# Shaping a minibinder for a Butyricicoccus esterase

The starting design is an 84-residue helical minibinder that rests its first and third helices against a GDSL-type esterase/lipase family protein from Butyricicoccus. Every structure and binding effect described here is computed rather than measured.

Target sequence: MKEKKTVFLGDSITRGYGVSSGEGWVELLHRGKNINHGIDGDTTAGMLRRFSAHVVREQPERVVIMGGVNDLSEGERLGAVIDRLQTMYDRAAMRGIAVVPAICVMPDYDMLLENDWAPYYPGIRTLPQNLEQLADWIRGYAKENGWLCLDFAREFPKYTADGYQRYFSDGIHPNERGHAIMARIARPLLYPQAN

Starting binder: MSAYQKLLEEFFELKEQLDPKEVLKLLREYLKKNADDFKKEEESEDAKSPKYQQYKFPATGMIRRFFQKNDFPDDELEEVESYI

Computed backbone of the complex, before any changes:
């Protein structure tokens, strides 16, 4: 089976912030023609602004879209994040690009709130509820459209019985161990093998 | 204390106390005056640490939100961001 050209559109977690070159979960896939368009700190507003340049002009067969955590941390309304994601999904689908919505790994909120910088994020205390609601919406929209859904929020905890915090640097960014788990989750979904 | 931590703490206080146009003026003056310091710090070994970078994102995010909330022009945001 021919492996699809895939664009990964997202933020710092997609880019691989805080891990060594080649150790981000997208690079660890080691399969297919993958283009990493993660940008540190990016929001769904930023992703939408660059959608044409970074997705449409790449002419991929598939796009994986993961965003919203930075918006919500900064106090954006959940509805606005959903509208921007839906716009991006629908634009990709209209152009015949296979859409794979991705749901980010849930932060370790205890670790996150211990950072001296956490109080400067106006949405940080509502982030747990907002991320759960976002995840539910993404799952429903993906199911409604018959799309694969890369659900890190649901799958990641299955690999962390020895302690959730061990997989994060600051509670929101996975470390190298966390990125390895993300790759382990994503690979069979994106590159299923025929036996 | 990193330059981004100083920026974050000072700007956080100012935006709650002053008229937005006055805050923008002070912010622009501060960033322009300290632009070389931001560049030097980004090139330092300290800038490679996760601790340093963790203050950069909240600081730059706070500036962007401030511009959006007050409908300041995009070209003024581009200028301000050019100093960091």

Helix 3 supplies most of the interface. Its Q53 and F57 lie against the target's Y17, while Q54, Y55 and P58 gather around the target's W117. Farther along, R64 and R65 form salt bridges with the target's E74. From helix 1, L8 and F12 lean on the target's Y120.

Each variant makes a few swaps in the incumbent, the best design so far, and is compared with it. Swaps always refer to binder residues.

## F12A and F57H

With F12A and F57H, predicted affinity is about unchanged. Histidine keeps the phenylalanine's contacts with the target's Y17 and D40 and adds a hydrogen bond to its H173, while alanine still reaches target Y120. However, the binder shifts, and its Q54 loses hydrogen bonds to target W117 and D170. Gains and losses may cancel, and the starting design stays.

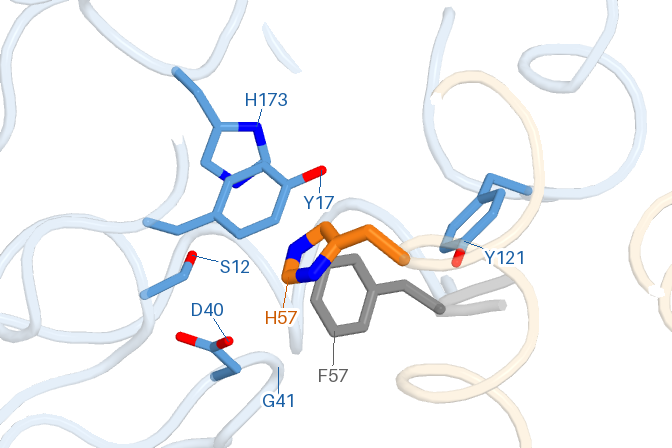
F57H, with the old side chain in gray, the new one in orange, and target residues including Y17, D40 and H173 in blue. Here and below, any dashes link polar atoms that lie close in one sampled model; only those that persist from model to model count as bonds in the text.

## Q54Y and R64H

Pairing Q54Y with R64H leaves predicted affinity roughly level. In a shifted pose, tyrosine trades the glutamine's hydrogen bonds for ring contacts with the target's Y17 and W117. Histidine, shorter than arginine and mostly neutral, gives up the salt bridge to target E74 and only grazes target R49. Neither swap is kept.

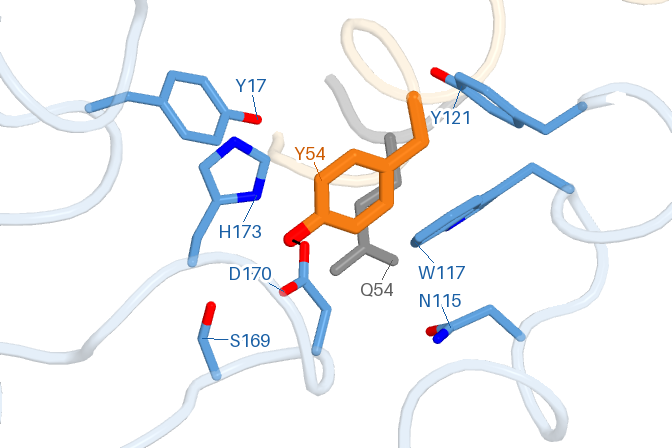
Q54Y beside the target's Y17, W117 and D170.

## L8G and E9D

Predicted affinity falls sharply with L8G and E9D. The leucine lies against the target's Y120 in the incumbent, and the glutamate only brushes that ring. The variant has no reliable placement to inspect. Glycine removes a hydrophobic side chain, and both new residues are poorer helix formers, so helix 1 may lose contact and stability together.

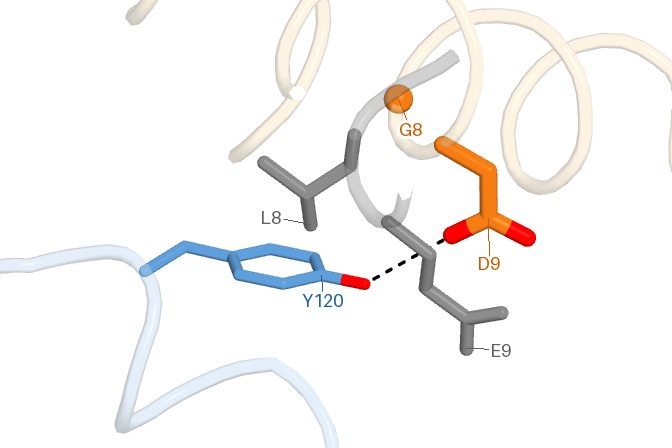
L8G and E9D near the target's Y120.

## L8M and F57V

L8M and F57V give lower predicted affinity. They replace a leucine touching the target's Y120 and a ring touching its Y17 and D40, and the new binding geometry is uncertain. Valine is short and branches close to the backbone, plausibly a poor substitute for a ring on a helix, though the flexible methionine could also contribute.

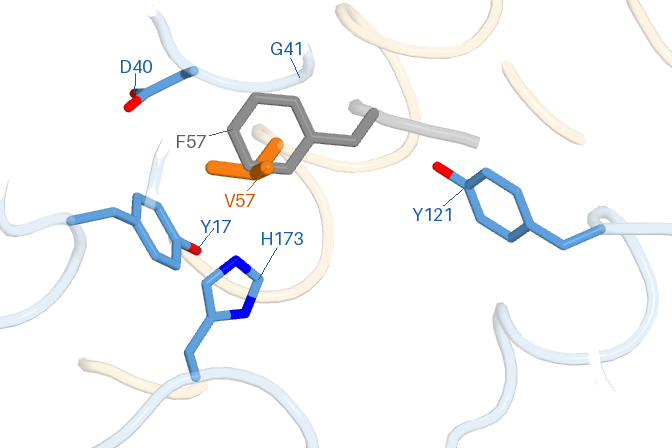
F57V among the target's Y17, D40 and H173.

## E9L, Q54S and R65K

Together, E9L, Q54S and R65K leave predicted affinity about where it was. Position 9 remains at the fringe of target Y120. Serine still touches target W117, and its backbone hydrogen-bonds to target Y121. Lysine stays against the target's E74 but moves the salt bridge to its E76. These replacement contacts may make up for those lost, and the starting design remains the incumbent.

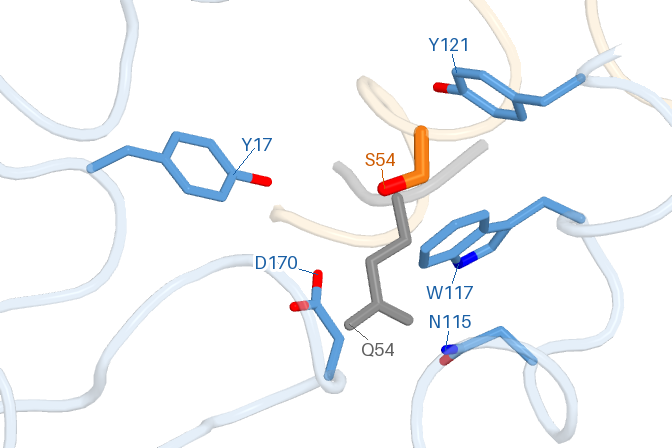
Q54S with the target's W117, Y121 and D170.

## F57H and Q68I

Combining F57H with Q68I makes predicted affinity rise sharply. Histidine sits against the target's Y17, D40 and H173, hydrogen-bonding to the last. Where glutamine only skimmed target E76, isoleucine covers target A45 and G46, small residues that let a nonpolar side chain approach closely.

The binder also shifts: R64 meets target I39 and forms a salt bridge with target D42, E9 settles against target Y120, and Q54 lets go of target W117 and D170. Since F57H brought no net gain alongside F12A, Q68I is a tempting explanation, but neither swap is tested alone. Both enter the new incumbent.

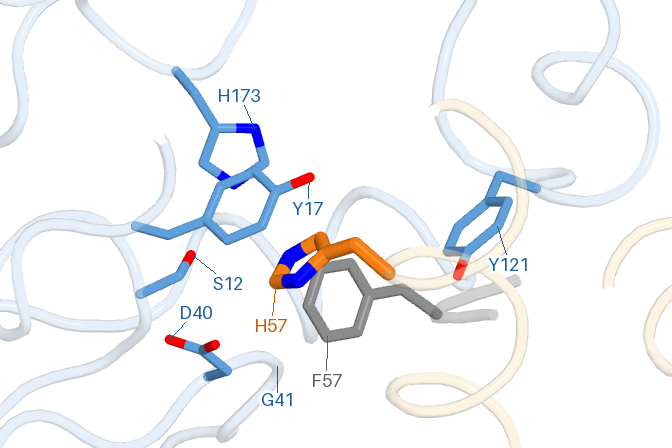
F57H facing the target's Y17, D40 and H173.

## L26K and M62L

After L26K and M62L, predicted affinity is far lower. In the incumbent, M62 nestles against the target's Y120 and Y121, while L26 on helix 2 makes no lasting target contact. The variant cannot be placed with confidence. Branched leucine may fit those rings less well than methionine, or a charge at position 26 may disturb the binder's own fold.

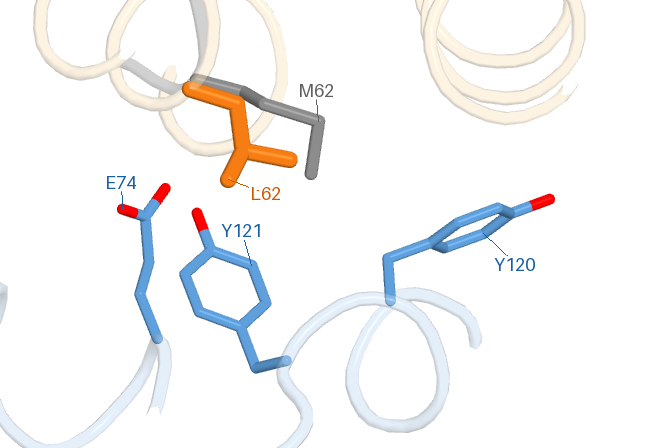
M62L next to the target's E74, Y120 and Y121.

## L8F, E9V and H57N

L8F, E9V and H57N bring a steep fall in predicted affinity. The helix 1 swaps alter side chains touching target Y120, and the other removes the ring lodged among target Y17, D40 and H173. No dependable pose emerges. Asparagine can hydrogen-bond but, like valine earlier, lacks a ring's broad face, which may be part of the cost.

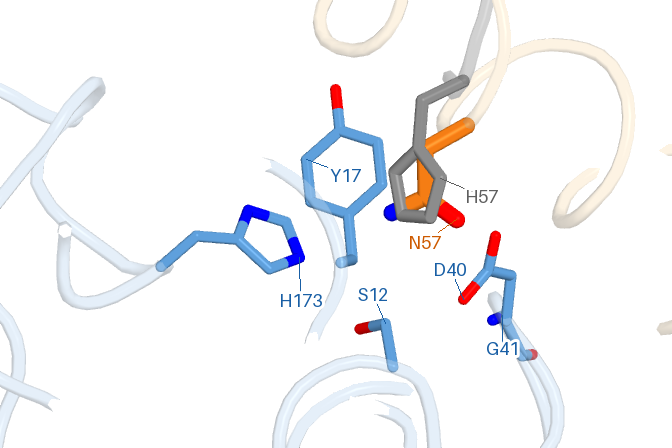
H57N alongside the target's Y17, D40 and H173.

## Y55Q, G61Y and R65Q

Predicted affinity is much lower for Y55Q, G61Y and R65Q. The incumbent's Y55 touches target W117 and hydrogen-bonds to target D116, while its R65 links to the target's E74, Y121 and G41 backbone. Glutamine supplies neither an aromatic ring nor a charge. A tyrosine replacing the binder's tiny G61 could also crowd target G41, although the pose is too uncertain to tell.

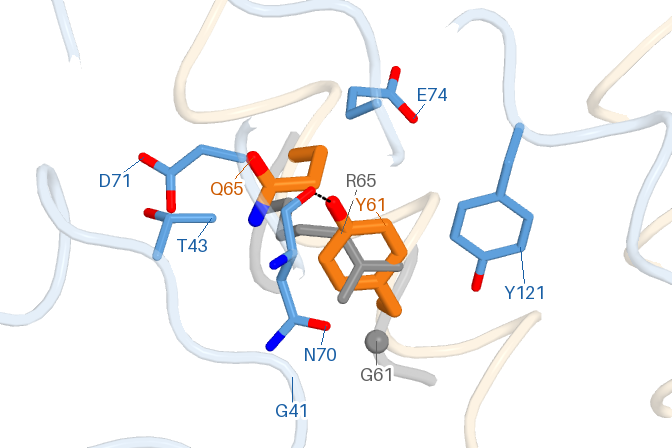
R65Q and G61Y near the target's G41, T43, E74 and Y121.

## F12A and F67I

With F12A and F67I, predicted affinity falls a long way. The incumbent's F12 rests on target Y120, its F67 just brushes target R49, and the variant finds no convincing placement. F12A was tolerated earlier in combination, so either that ring matters more in the current pose or F67 has a role its target contacts do not reveal.

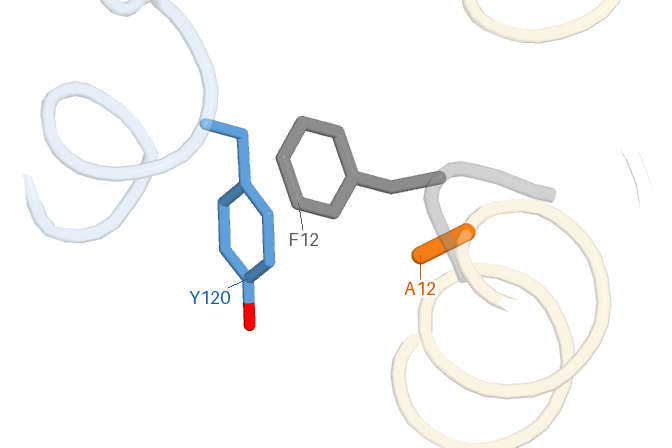
F12A by the target's Y120, with the variant overlaid on the earlier design's pose.

## L14I, A35S and P58A

L14I, A35S and P58A produce a large rise in predicted affinity. Binder positions 14 and 35 have no persistent target contact before or after. Alanine at 58 keeps the proline's contact with target Y121, but loses the backbone hydrogen bond to it and the contact with target W117.

Nearby, the binder's Q54 regains its contact and hydrogen bond with W117, and its K51 forms a salt bridge with target D116, though its R65 loses a hydrogen bond to Y121. Proline strains helices, so removing it may let helix 3 settle better, but the other swaps could matter too. All three carry forward in the new incumbent.

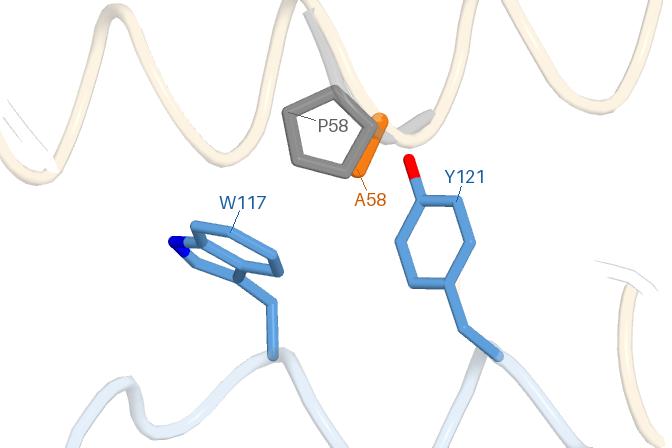
P58A beside the target's W117 and Y121.

## L8A, E9S and F72S

The variant carrying L8A, E9S and F72S has far lower predicted affinity. In the incumbent, L8 and E9 press against target Y120, with E9 also hydrogen-bonding to it, and the backbone of F72 bonds to target R49. The new pose is unresolved, but shorter side chains may leave Y120 uncovered. Serine could in principle keep a backbone bond, so the effect of F72S is unclear.

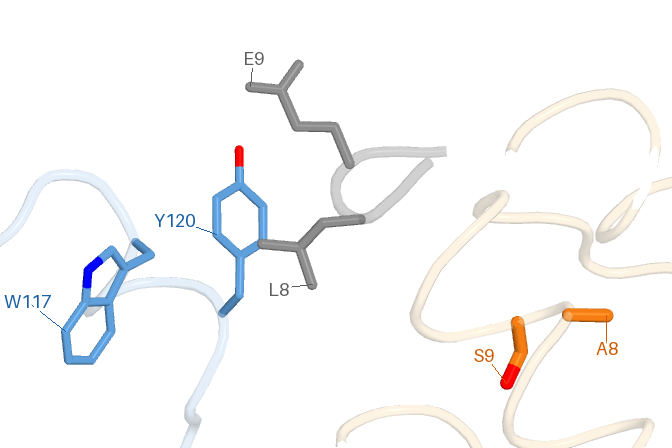
L8A and E9S near the target's W117 and Y120, with the variant set onto the earlier design's pose.

## Y55D and R65S

Predicted affinity falls steeply on swapping in Y55D and R65S. The lost tyrosine lay against target W117, and the lost arginine reached the target's G41, T43 and E74. No trustworthy pose remains. Aspartate is probably a poor partner for a tryptophan ring, and serine has neither the length nor the charge to stand in for arginine.

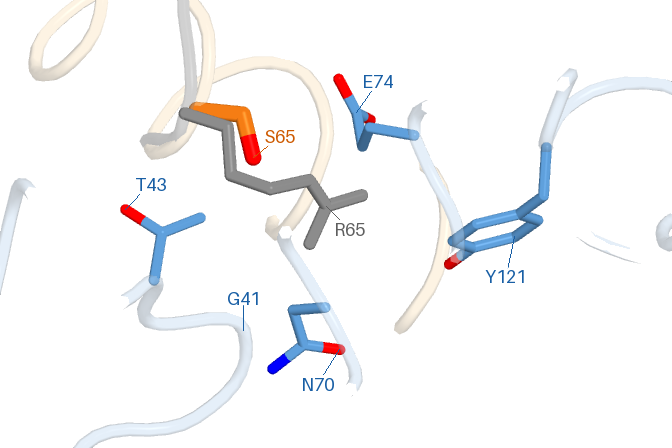
R65S with the target's G41, T43 and E74, the variant superimposed on the earlier design's pose.

## Q54S and Y55L

For Q54S with Y55L, predicted affinity is lower. Locally, little looks amiss: serine hydrogen-bonds to the target's W117 and D170, and leucine still touches W117. Farther away, binder H57 loses its close packing with target H173, and binder R64 loses its salt bridge to target D42. Those distant losses may outweigh the local gains.

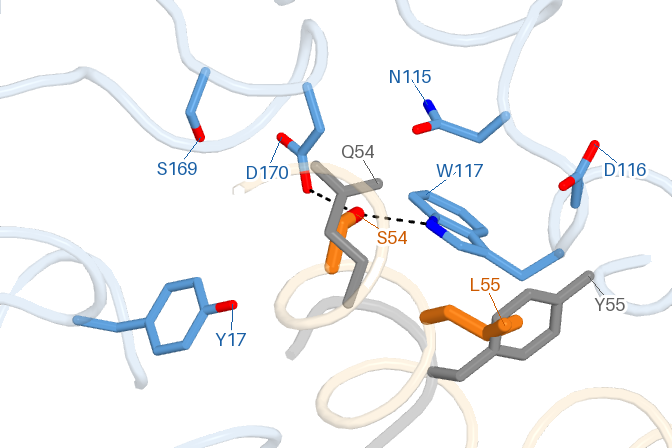
Q54S and Y55L among the target's D116, W117 and D170.

## R65G and D74N

R65G and D74N send predicted affinity far lower. The salt bridges from binder R65 to target E74 and from binder D74 to target R49 disappear, and neither replacement holds a lasting contact. The binder moves, taking its H57 off target Y17. These charge pairs may help fix its orientation, and glycine may also loosen helix 3.

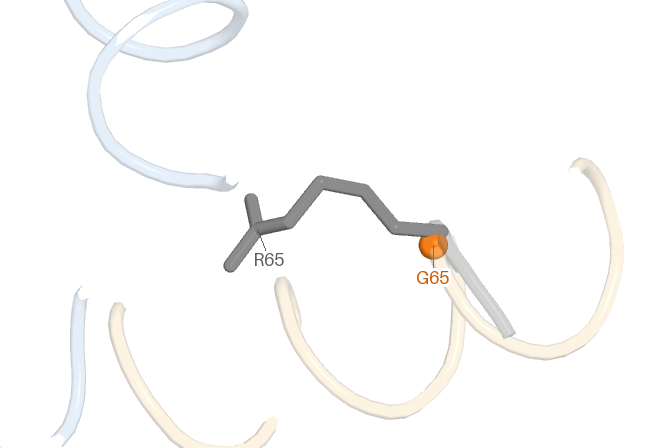
R65G with the old binder overlaid on the new pose, where no target residue is near enough to draw.

## E9L, R64Q and R65L

A large fall in predicted affinity follows E9L, R64Q and R65L. The swaps remove the groups that hydrogen-bond to target Y120 and pair with target D42 and E74, and the variant's position is uncertain. Losing positive charge opposite those acidic residues is a plausible cause. E9L was tolerated earlier, but position 9 then had little contact to lose.

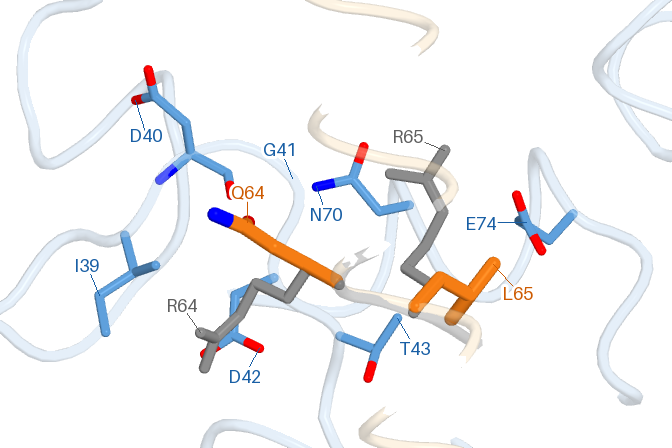
R64Q and R65L opposite the target's I39, D42 and E74, with the variant placed in the earlier design's pose.

## E9D, R64Q and R65K

With E9D, R64Q and R65K, predicted affinity is much lower. Aspartate keeps a hydrogen bond to target Y120, but glutamine disengages from target I39 and D42. Lysine touches target E74 and bonds to its backbone, without the salt bridge or the bond to target G41. The pose shifts, and binder H57 leaves target Y17. R65K was tolerated in the starting pose with R64 present, so the loss of R64 or the different pose may explain the contrast.

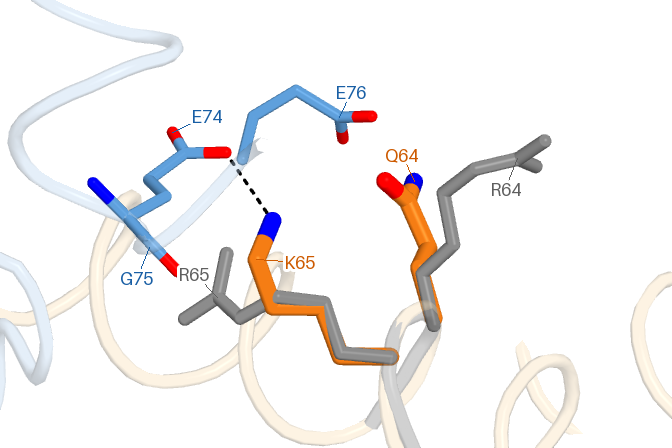
R64Q and R65K near the target's E74, G75 and E76, with the old binder overlaid on the new pose.

## The final design and what this target wants

The best design carries L14I, A35S, F57H, P58A and Q68I. Its predicted affinity is far higher than the starting design's, and its interface is modelled with confidence.

Final binder: MSAYQKLLEEFFEIKEQLDPKEVLKLLREYLKKNSDDFKKEEESEDAKSPKYQQYKHAATGMIRRFFIKNDFPDDELEEVESYI

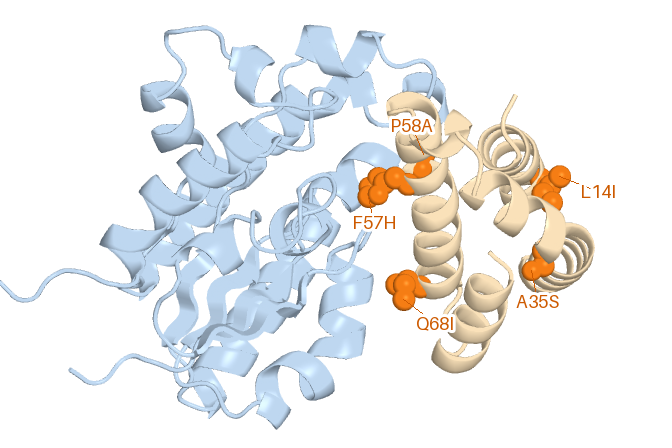
The whole final complex, with the target in pale blue, the binder in pale orange and side chains that differ from the start as orange spheres.

The predictions favor an interface carried by helix 3, though grouped swaps make each position's preference an inference. Histidine at 57 offers a ring for target Y17 and D40 and a hydrogen bond for target H173. Alanine follows at 58, and a nonpolar isoleucine at 68 covers target A45 and G46. Around target W117, the favored pairing is a hydrogen-bonding glutamine at 54 and an aromatic tyrosine at 55.

Complementary charges extend this surface. The binder's K51, R64 and R65 meet the target's D116, D42 and E74 respectively, while the binder's D71 and D74 pair with target R49. On helix 1, hydrophobic L8 and F12 and hydrogen-bonding E9 surround target Y120.

The predictions disfavor combinations that shrink position 8, remove the ring at 55 or 57, or strip the charge from 65. Once the binder sits in its final pose, they also argue for keeping the arginine at 64, and for caution with bulk at 61 or swaps at 26, 62 and 67, where shape or folding may be at stake.